Student: The target is a reductase C-terminal domain-containing protein from Verrucomicrobiota, possibly just one domain of it: MPYFWTEMFDLRLEFVGDFSLRPTRVALQGTYARKKFVARYYQGDRLRALLLSQAAPREVEAAKAELRTALGK

The starting design is an antibody Fv: VH: EVQLEESGPELVRPGTSVKISCKASGYTFATKTMGWVKQRPGHGFEWIGDIVPESGKTTNNEKFRGKAILTADTSSSTAYMQLSSLTSEDSAVYFCARLGIAGMGLDYWGQGTSVTVSS VL: DIVLTQAAFSNPVTLGASASISCRSSKSLDDKDGPTDFYWYLQKPGQSPQLLIYQADERYSGAPDRFSGSGSGTDFTLRISRVEAEDVGVYYCAQDRYDPLTFGGGTKLEIK

This is the structural model for those sequences.
Amino acid sequence: MPYFWTEMFDLRLEFVGDFSLRPTRVALQGTYARKKFVARYYQGDRLRALLLSQAAPREVEAAKAELRTALGK
Amino acid sequence: EVQLEESGPELVRPGTSVKISCKASGYTFATKTMGWVKQRPGHGFEWIGDIVPESGKTTNNEKFRGKAILTADTSSSTAYMQLSSLTSEDSAVYFCARLGIAGMGLDYWGQGTSVTVSS
Amino acid sequence: DIVLTQAAFSNPVTLGASASISCRSSKSLDDKDGPTDFYWYLQKPGQSPQLLIYQADERYSGAPDRFSGSGSGTDFTLRISRVEAEDVGVYYCAQDRYDPLTFGGGTKLEIK
């Protein structure tokens, strides 16, 4: 399962899953004013990737678990 | 709708162990962090720790190291907390609470499990 | 550990009036875009706590719109407009910016 992170404009961004696929839906959760959010990338009803901004380490572990479950791994 | 149902009250003797359960419904249990919180009169709330059920990874408050062991069973959607070597200081109400992602905090709480440690 | 300090009791309020509850943190909770990882919970008598405010000023979707949060640095306030009888309970602040997660001691809302 692909995972990487970067810092851009003082944001810690964490990328979980396959971002090479064109999503059919992106769902945003969180507060944009605090730049603390999760974006879920779907192809149909299938979760394919998550982007996390300003996430705690336990939140990244939960996102990885969410994707593994969605992929049946 | 999300529900967290904890096991019933416990009356136990000092030096024993107790295991509290928290059964989740209405969401995908495996992928949401479950936290545990202790409430005593005069001491407010104390965070014990949390677990990601799918991986079994825990984050624990140092004050509860050796006291509380957190586990989860994804097939039954149930989180567990075992308290060992019980003393009167462990008499409290214990809550499970789901820790939301993206900084949401503890968005759903169980009804609480009362543990009374008496001789 | 971060200590969150609250008075044990609010100033008594009349039904329909406004109330304010304060919380002081032993360390600034500011990040580069303001305060972060600060929360308000309500525990009504005989019930488990419920989330009201997250990220200092964001109202949780299940919380009535008469609740609002404000503050930064070390000083935070929960404001309750038009207090109702159902608002009786103990209000706790909490922070998760620094490990471990900690709670304030709670402030009991009193109605005249």

How does it sit?

Tutor: All the structures and binding changes here are computed, not measured. H: and L: mark the heavy and light chains, each numbered sequentially; target residues have no prefix.

The heavy chain lies along a charged helix. H:D50 and L:D96 form salt bridges with R58, H:K57 with E61, and H:E54 with R68, while H:T31 rests on A65, E66 and T69. CDR-H3 hydrogen-bonds to E59 through its backbone and reaches the strand residues F37 and V38. Alongside, L:D57, L:D33 and L:D37 pair with R34, K35 and K36 respectively.

Student: Would a variant with H:T28N, H:L99P and L:P35R outcompete the starting design?

Tutor: No, plausibly it would lose badly, and no reliable pose emerges. Originally H:T28 grazes T69, H:L99 lies against R58, and the L:P35 backbone hydrogen-bonds to R34. Proline might distort CDR-H3, or the added arginine might repel R34, but their effects can't be separated.

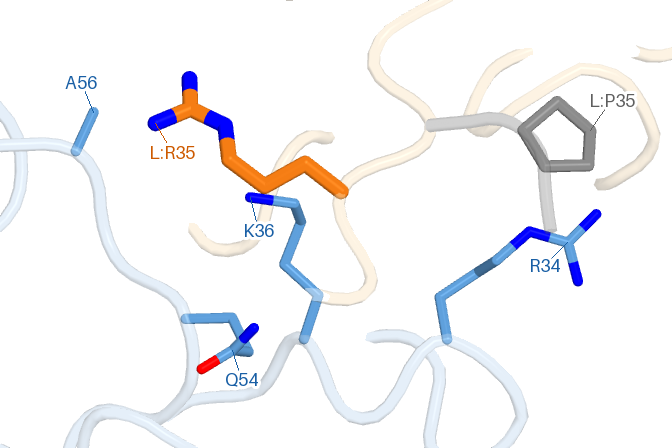
L:P35R laid onto the earlier pose near R34, K36 and Q54, with the old side chain gray, the new one orange and target residues blue. Each close-up shows one of several predicted models, with close polar atoms joined by dashes; the text follows the consensus of the predictions, so the two can differ.

Student: Is the variant with H:E54H, H:L99P, L:D33S and L:Y54F worth pursuing for binding?

Tutor: No, it is predicted to bind far worse, with no dependable placement. It removes the acids that pair with R68 and K35 and again puts proline beside R58; any of these could hurt. The framework residue L:Y54 has no steady contact to lose.

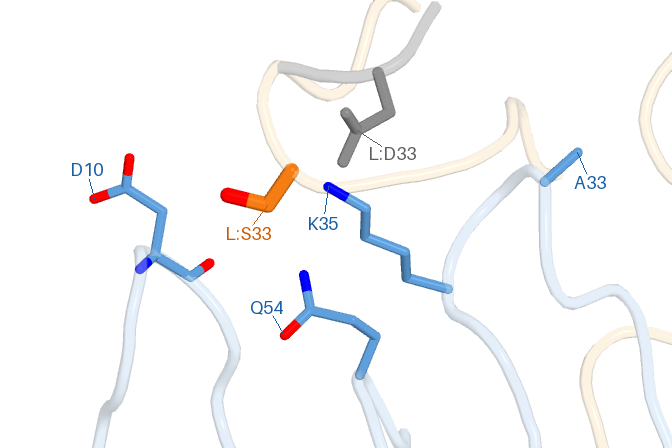
L:D33S laid onto the earlier pose near D10, A33, K35 and Q54.

Student: Briefly: H:G100Y and binding?

Tutor: Impairs it severely, by prediction. The glycine only brushes E59, and with tyrosine the pose becomes uncertain. I infer that a bulky ring is hard to accommodate at this point in CDR-H3.

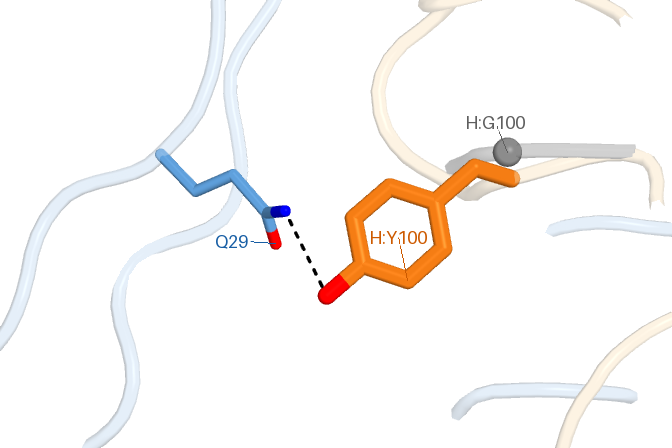
H:G100Y beside Q29.

Student: What's your best estimate for binding with H:I101Y, L:D33W and L:P35D together?

Tutor: It weakens greatly, by this estimate, leaving no trustworthy pose. H:I101 normally sits against V38 and E59, where tyrosine may be too large. The variant also gives up the K35 salt bridge and the proline by R34, so the cause stays open.

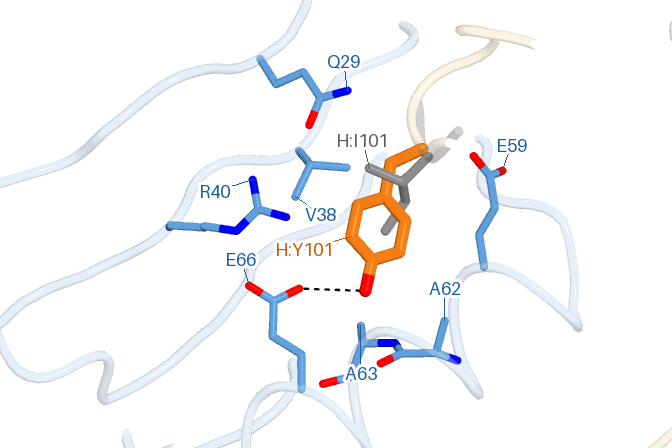
H:I101Y among Q29, V38, R40, E59 and A62.

Student: Would the H:T31Y variant outcompete the running best?

Tutor: Plausibly not; they look evenly matched. Tyrosine covers A65, E66 and T69 just as threonine does. This spot seems open enough to take a ring without rewarding it.

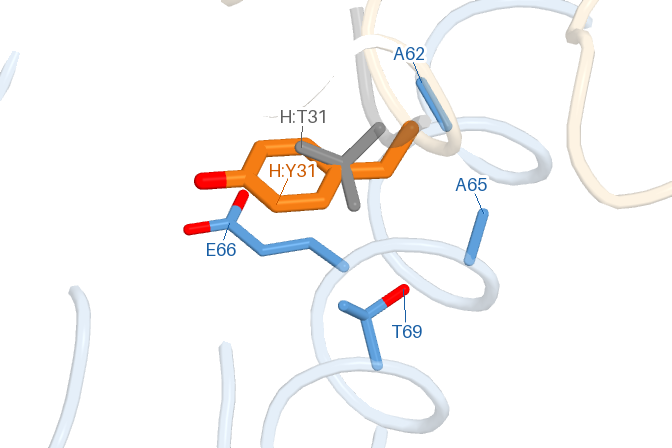
H:T31Y beside A62, A65, E66 and T69.

Student: Is the variant with H:T31V, H:L99W, L:D31S and L:D37Y worth pursuing?

Tutor: No, its predicted binding is much poorer and its placement unresolved. Valine is about the size of the threonine on the helix, and L:D31 only skims Q54. Losing the L:D37 salt bridge to K36 or crowding R58 with tryptophan seems more suspect, though neither is isolated.

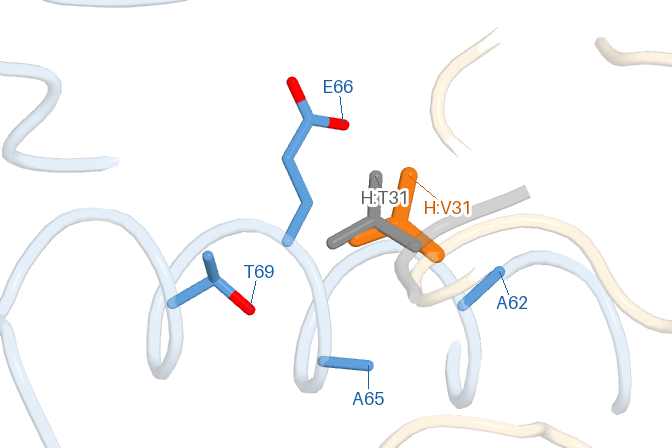
H:T31V near A62, A65, E66 and T69.

Student: Briefly: H:T59D, H:L99M, L:E58N and L:D96G, and binding?

Tutor: The prediction is that they impair it heavily, with no clear pose. H:T59 and L:E58 make only glancing contacts, with R58 and the target's T31 respectively. But R58 loses its salt bridge to L:D96 while its leucine neighbour changes too, which may unsettle that pocket.

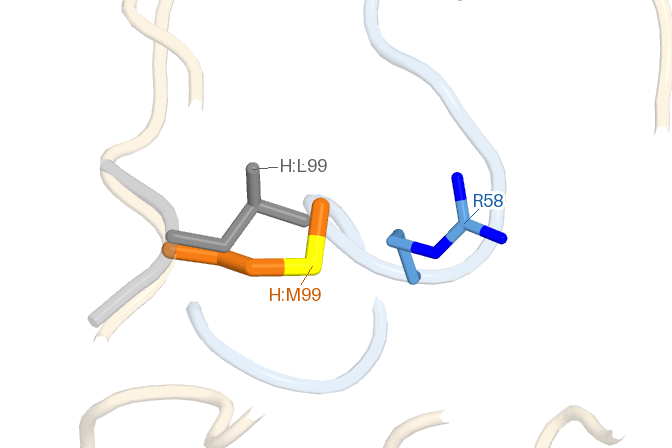
H:L99M beside R58.

Student: Would you estimate that H:T33Q strengthens, weakens or preserves binding?

Tutor: Weakens it sharply, by this estimate. Threonine lightly touches R58 and A62, and glutamine yields no convincing pose. A longer polar side chain may not fit so close to the helix.

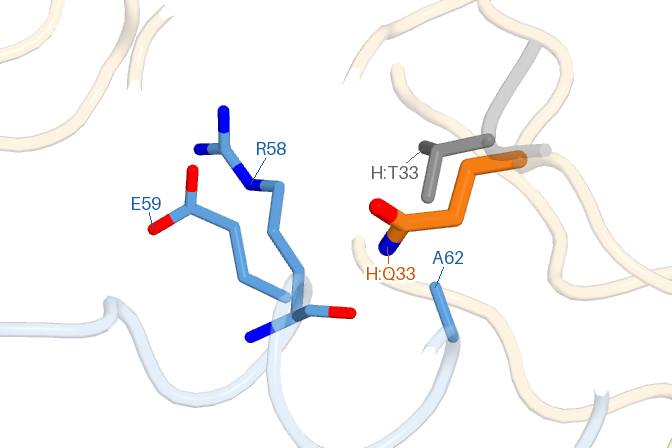
H:T33Q near R58, E59 and A62.

Student: Would a variant with H:T31V, H:T33P and L:D33N outcompete the running best?

Tutor: Yes, plausibly it would, and it becomes the running best. H:V31 keeps threonine's contacts, while H:P33 settles against A62, a natural partner for a compact nonpolar ring. L:N33 gives up the K35 salt bridge and only brushes that area. Elsewhere, H:S55 gains a hydrogen bond to E61, and H:K32 is no longer close to the like-charged R40. No single edit can take the credit.

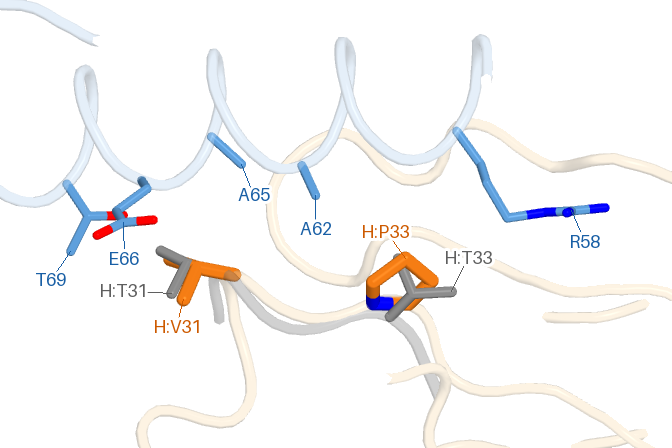
H:T31V and H:T33P along R58, A62, A65, E66 and T69.

Student: Is the H:V52M variant worth pursuing for binding?

Tutor: No, it is expected to bind far worse. Valine rests on E61, whereas methionine contacts A62. Packing is lost between H:P33 and A62, H:D50 and R58, and H:E54 and R68, suggesting that the longer chain pushes its neighbours off the helix.

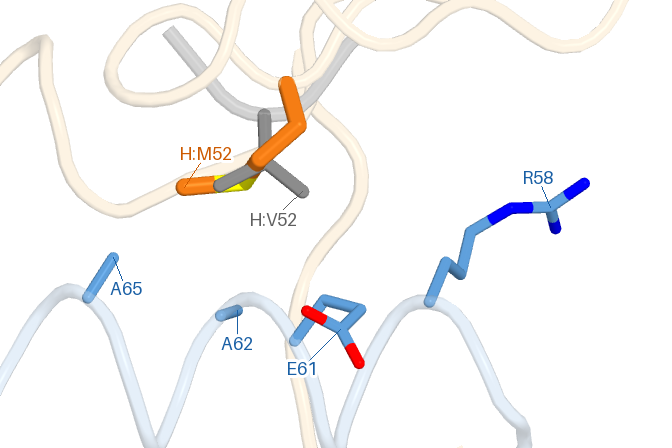
H:V52M near R58, E61, A62 and A65.

Student: Briefly: H:A102P and binding?

Tutor: Impairs it, in the prediction. Alanine contacts Q29 and F37, and its backbone hydrogen-bonds to E59. Proline lies on F37 and V38 but has no amide hydrogen to donate, which probably explains the missing bond. H:I101 also leaves V38 and H:S55 loses its bond to E61; added light-chain contacts with R34 and K35 apparently don't compensate.

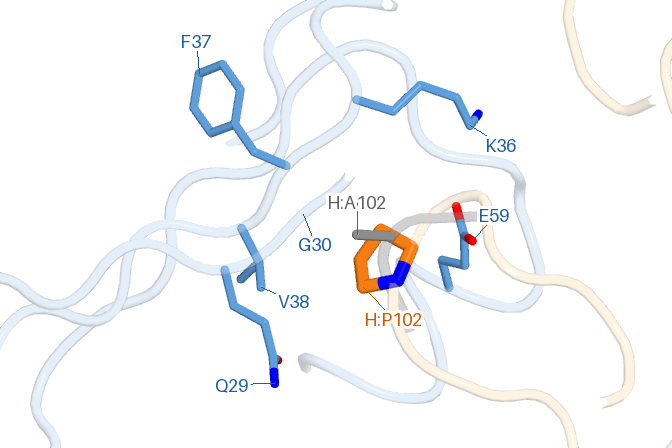
H:A102P near Q29, F37, V38 and E59.

Student: What's your best estimate of what H:G100E does to binding?

Tutor: Strengthens it, by this estimate, so it joins the running best. Where glycine merely grazes E59, glutamate hydrogen-bonds to Q29. Given the tyrosine result on the starting design, the position seems to suit a flexible polar side chain better than a bulky ring.

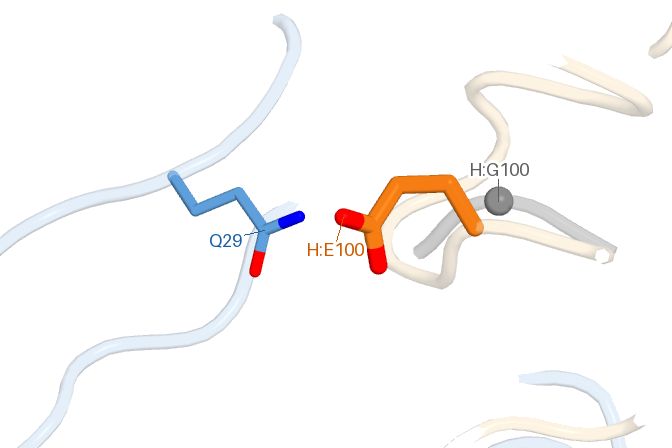
H:G100E beside Q29.

Student: Would the H:G103W variant outcompete the running best?

Tutor: No, plausibly it would lose by a wide margin. Glycine's backbone bond to E59 disappears, and tryptophan makes only faint contact with Q29 and E59. H:A102 loses both F37 and its own E59 bond, and L:K32 leaves D10, though L:N33 gains a backbone bond to Q54. The bulk probably dislodges the loop.

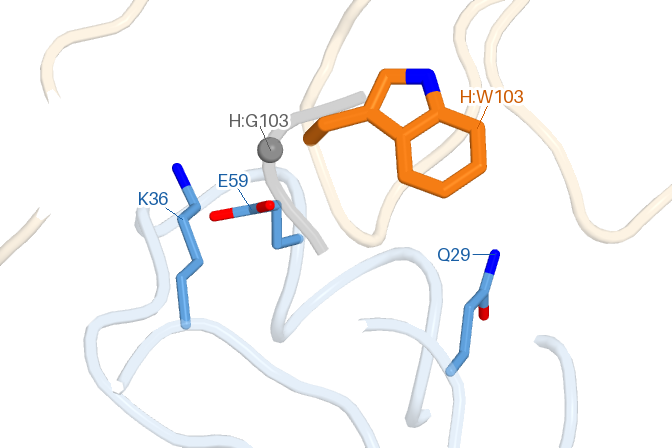
H:G103W near Q29, K36 and E59.

Student: Is the variant with H:T28Y, H:S55F and L:N33Y worth pursuing?

Tutor: Not for binding; that is predicted to stay about the same, so the edits aren't kept. H:F55 trades the E61 hydrogen bond for packing on K64, A65 and R68. L:Y33 spreads from K35 onto L11 and R34, while H:Y28, like the threonine, finds no steady partner. H:A102 adds contact with V38 and L:D31 bonds to Q54, yet the broader interface brings no computed advantage.

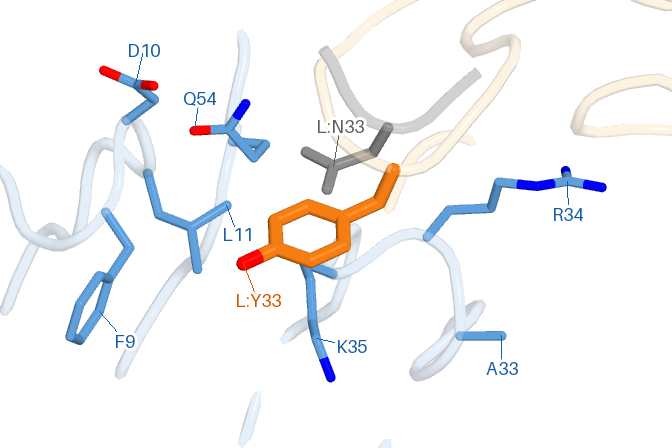
L:N33Y near D10, L11, R34 and K35.

Student: Briefly: H:L99F, H:M104E, H:L106M and L:Y60F, and binding?

Tutor: They improve it, by prediction, and all are carried forward. H:F99 lies against R58 as leucine does, and H:P33 now packs there too. An aromatic face can suit arginine, although the earlier tryptophan variant, with its other edits, fares badly. H:E104 skims Q29 and G30, where methionine skims Q29; the other edited positions have no steady contact before or after. The contacts don't show which edit matters.

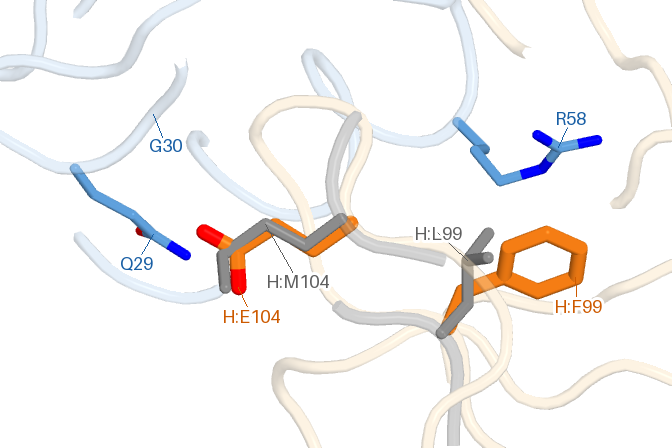
H:L99F and H:M104E near Q29, G30 and R58.

Student: Would you estimate that L:D96S strengthens, weakens or preserves binding?

Tutor: Weakens it, by this estimate. Aspartate forms a salt bridge with R58, while the neutral serine holds no steady contact. H:P33 also slips from R58, H:V52 from A62 and H:S55 from E61, although L:Q55 gains contact with R34. That charge pair likely helps seat the whole helix.

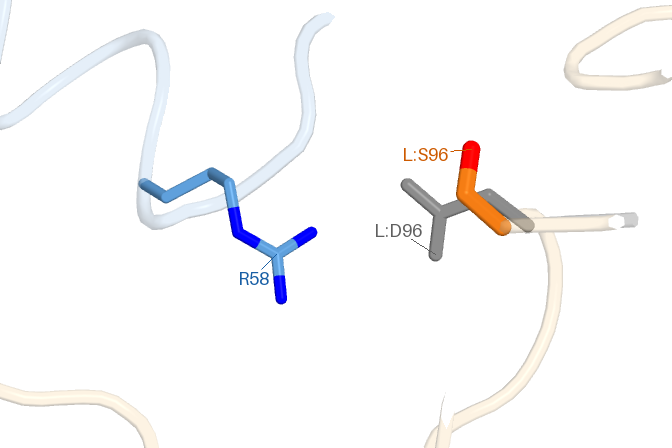
L:D96S beside R58.

Student: Which design comes out best overall?

Tutor: The one carrying H:T31V, H:T33P, H:L99F, H:G100E, H:M104E, H:L106M, L:D33N and L:Y60F. It has a confidently modelled interface and is predicted to bind far better than the start.

Its sequence is: VH: EVQLEESGPELVRPGTSVKISCKASGYTFAVKPMGWVKQRPGHGFEWIGDIVPESGKTTNNEKFRGKAILTADTSSSTAYMQLSSLTSEDSAVYFCARFEIAGEGMDYWGQGTSVTVSS VL: DIVLTQAAFSNPVTLGASASISCRSSKSLDDKNGPTDFYWYLQKPGQSPQLLIYQADERFSGAPDRFSGSGSGTDFTLRISRVEAEDVGVYYCAQDRYDPLTFGGGTKLEIK

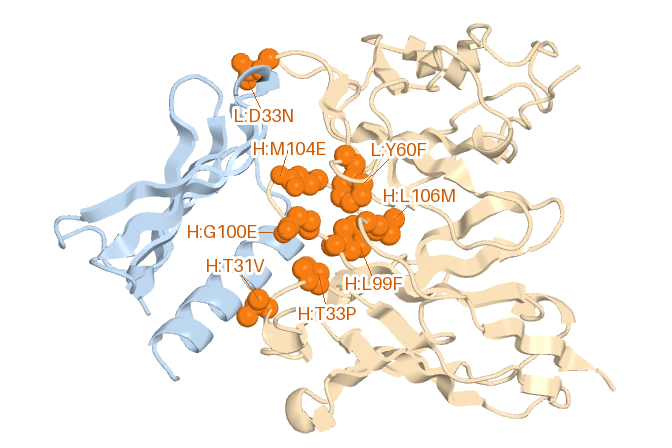
The final complex, with the target pale blue, the binder pale orange and side chains that differ from the start as orange spheres.

Student: What does this target want from a binder?

Tutor: The predictions favor surrounding R58 with acids at H:D50 and L:D96 and nonpolar packing from H:F99 and H:P33. Near E61 and A62, they favor compact residues such as H:P33 and H:V52 over longer ones. H:V31 covers a more forgiving stretch of the helix.

In CDR-H3, they favor keeping H:A102 and H:G103, whose backbones bond to E59, with H:I101 against V38. Glutamate is favored at H:100, though its Q29 bond isn't among the final design's steady contacts.

The best design also retains H:E54 with R68, L:D57 with R34, L:D37 with K36 and L:K32 with D10, although none is tested alone. The salt bridge to K35 appears dispensable.

The predictions argue against bulky rings at H:100 or H:103, proline at H:102, and removing the charge at L:96. Extra aromatic contact at the edges brings no predicted gain.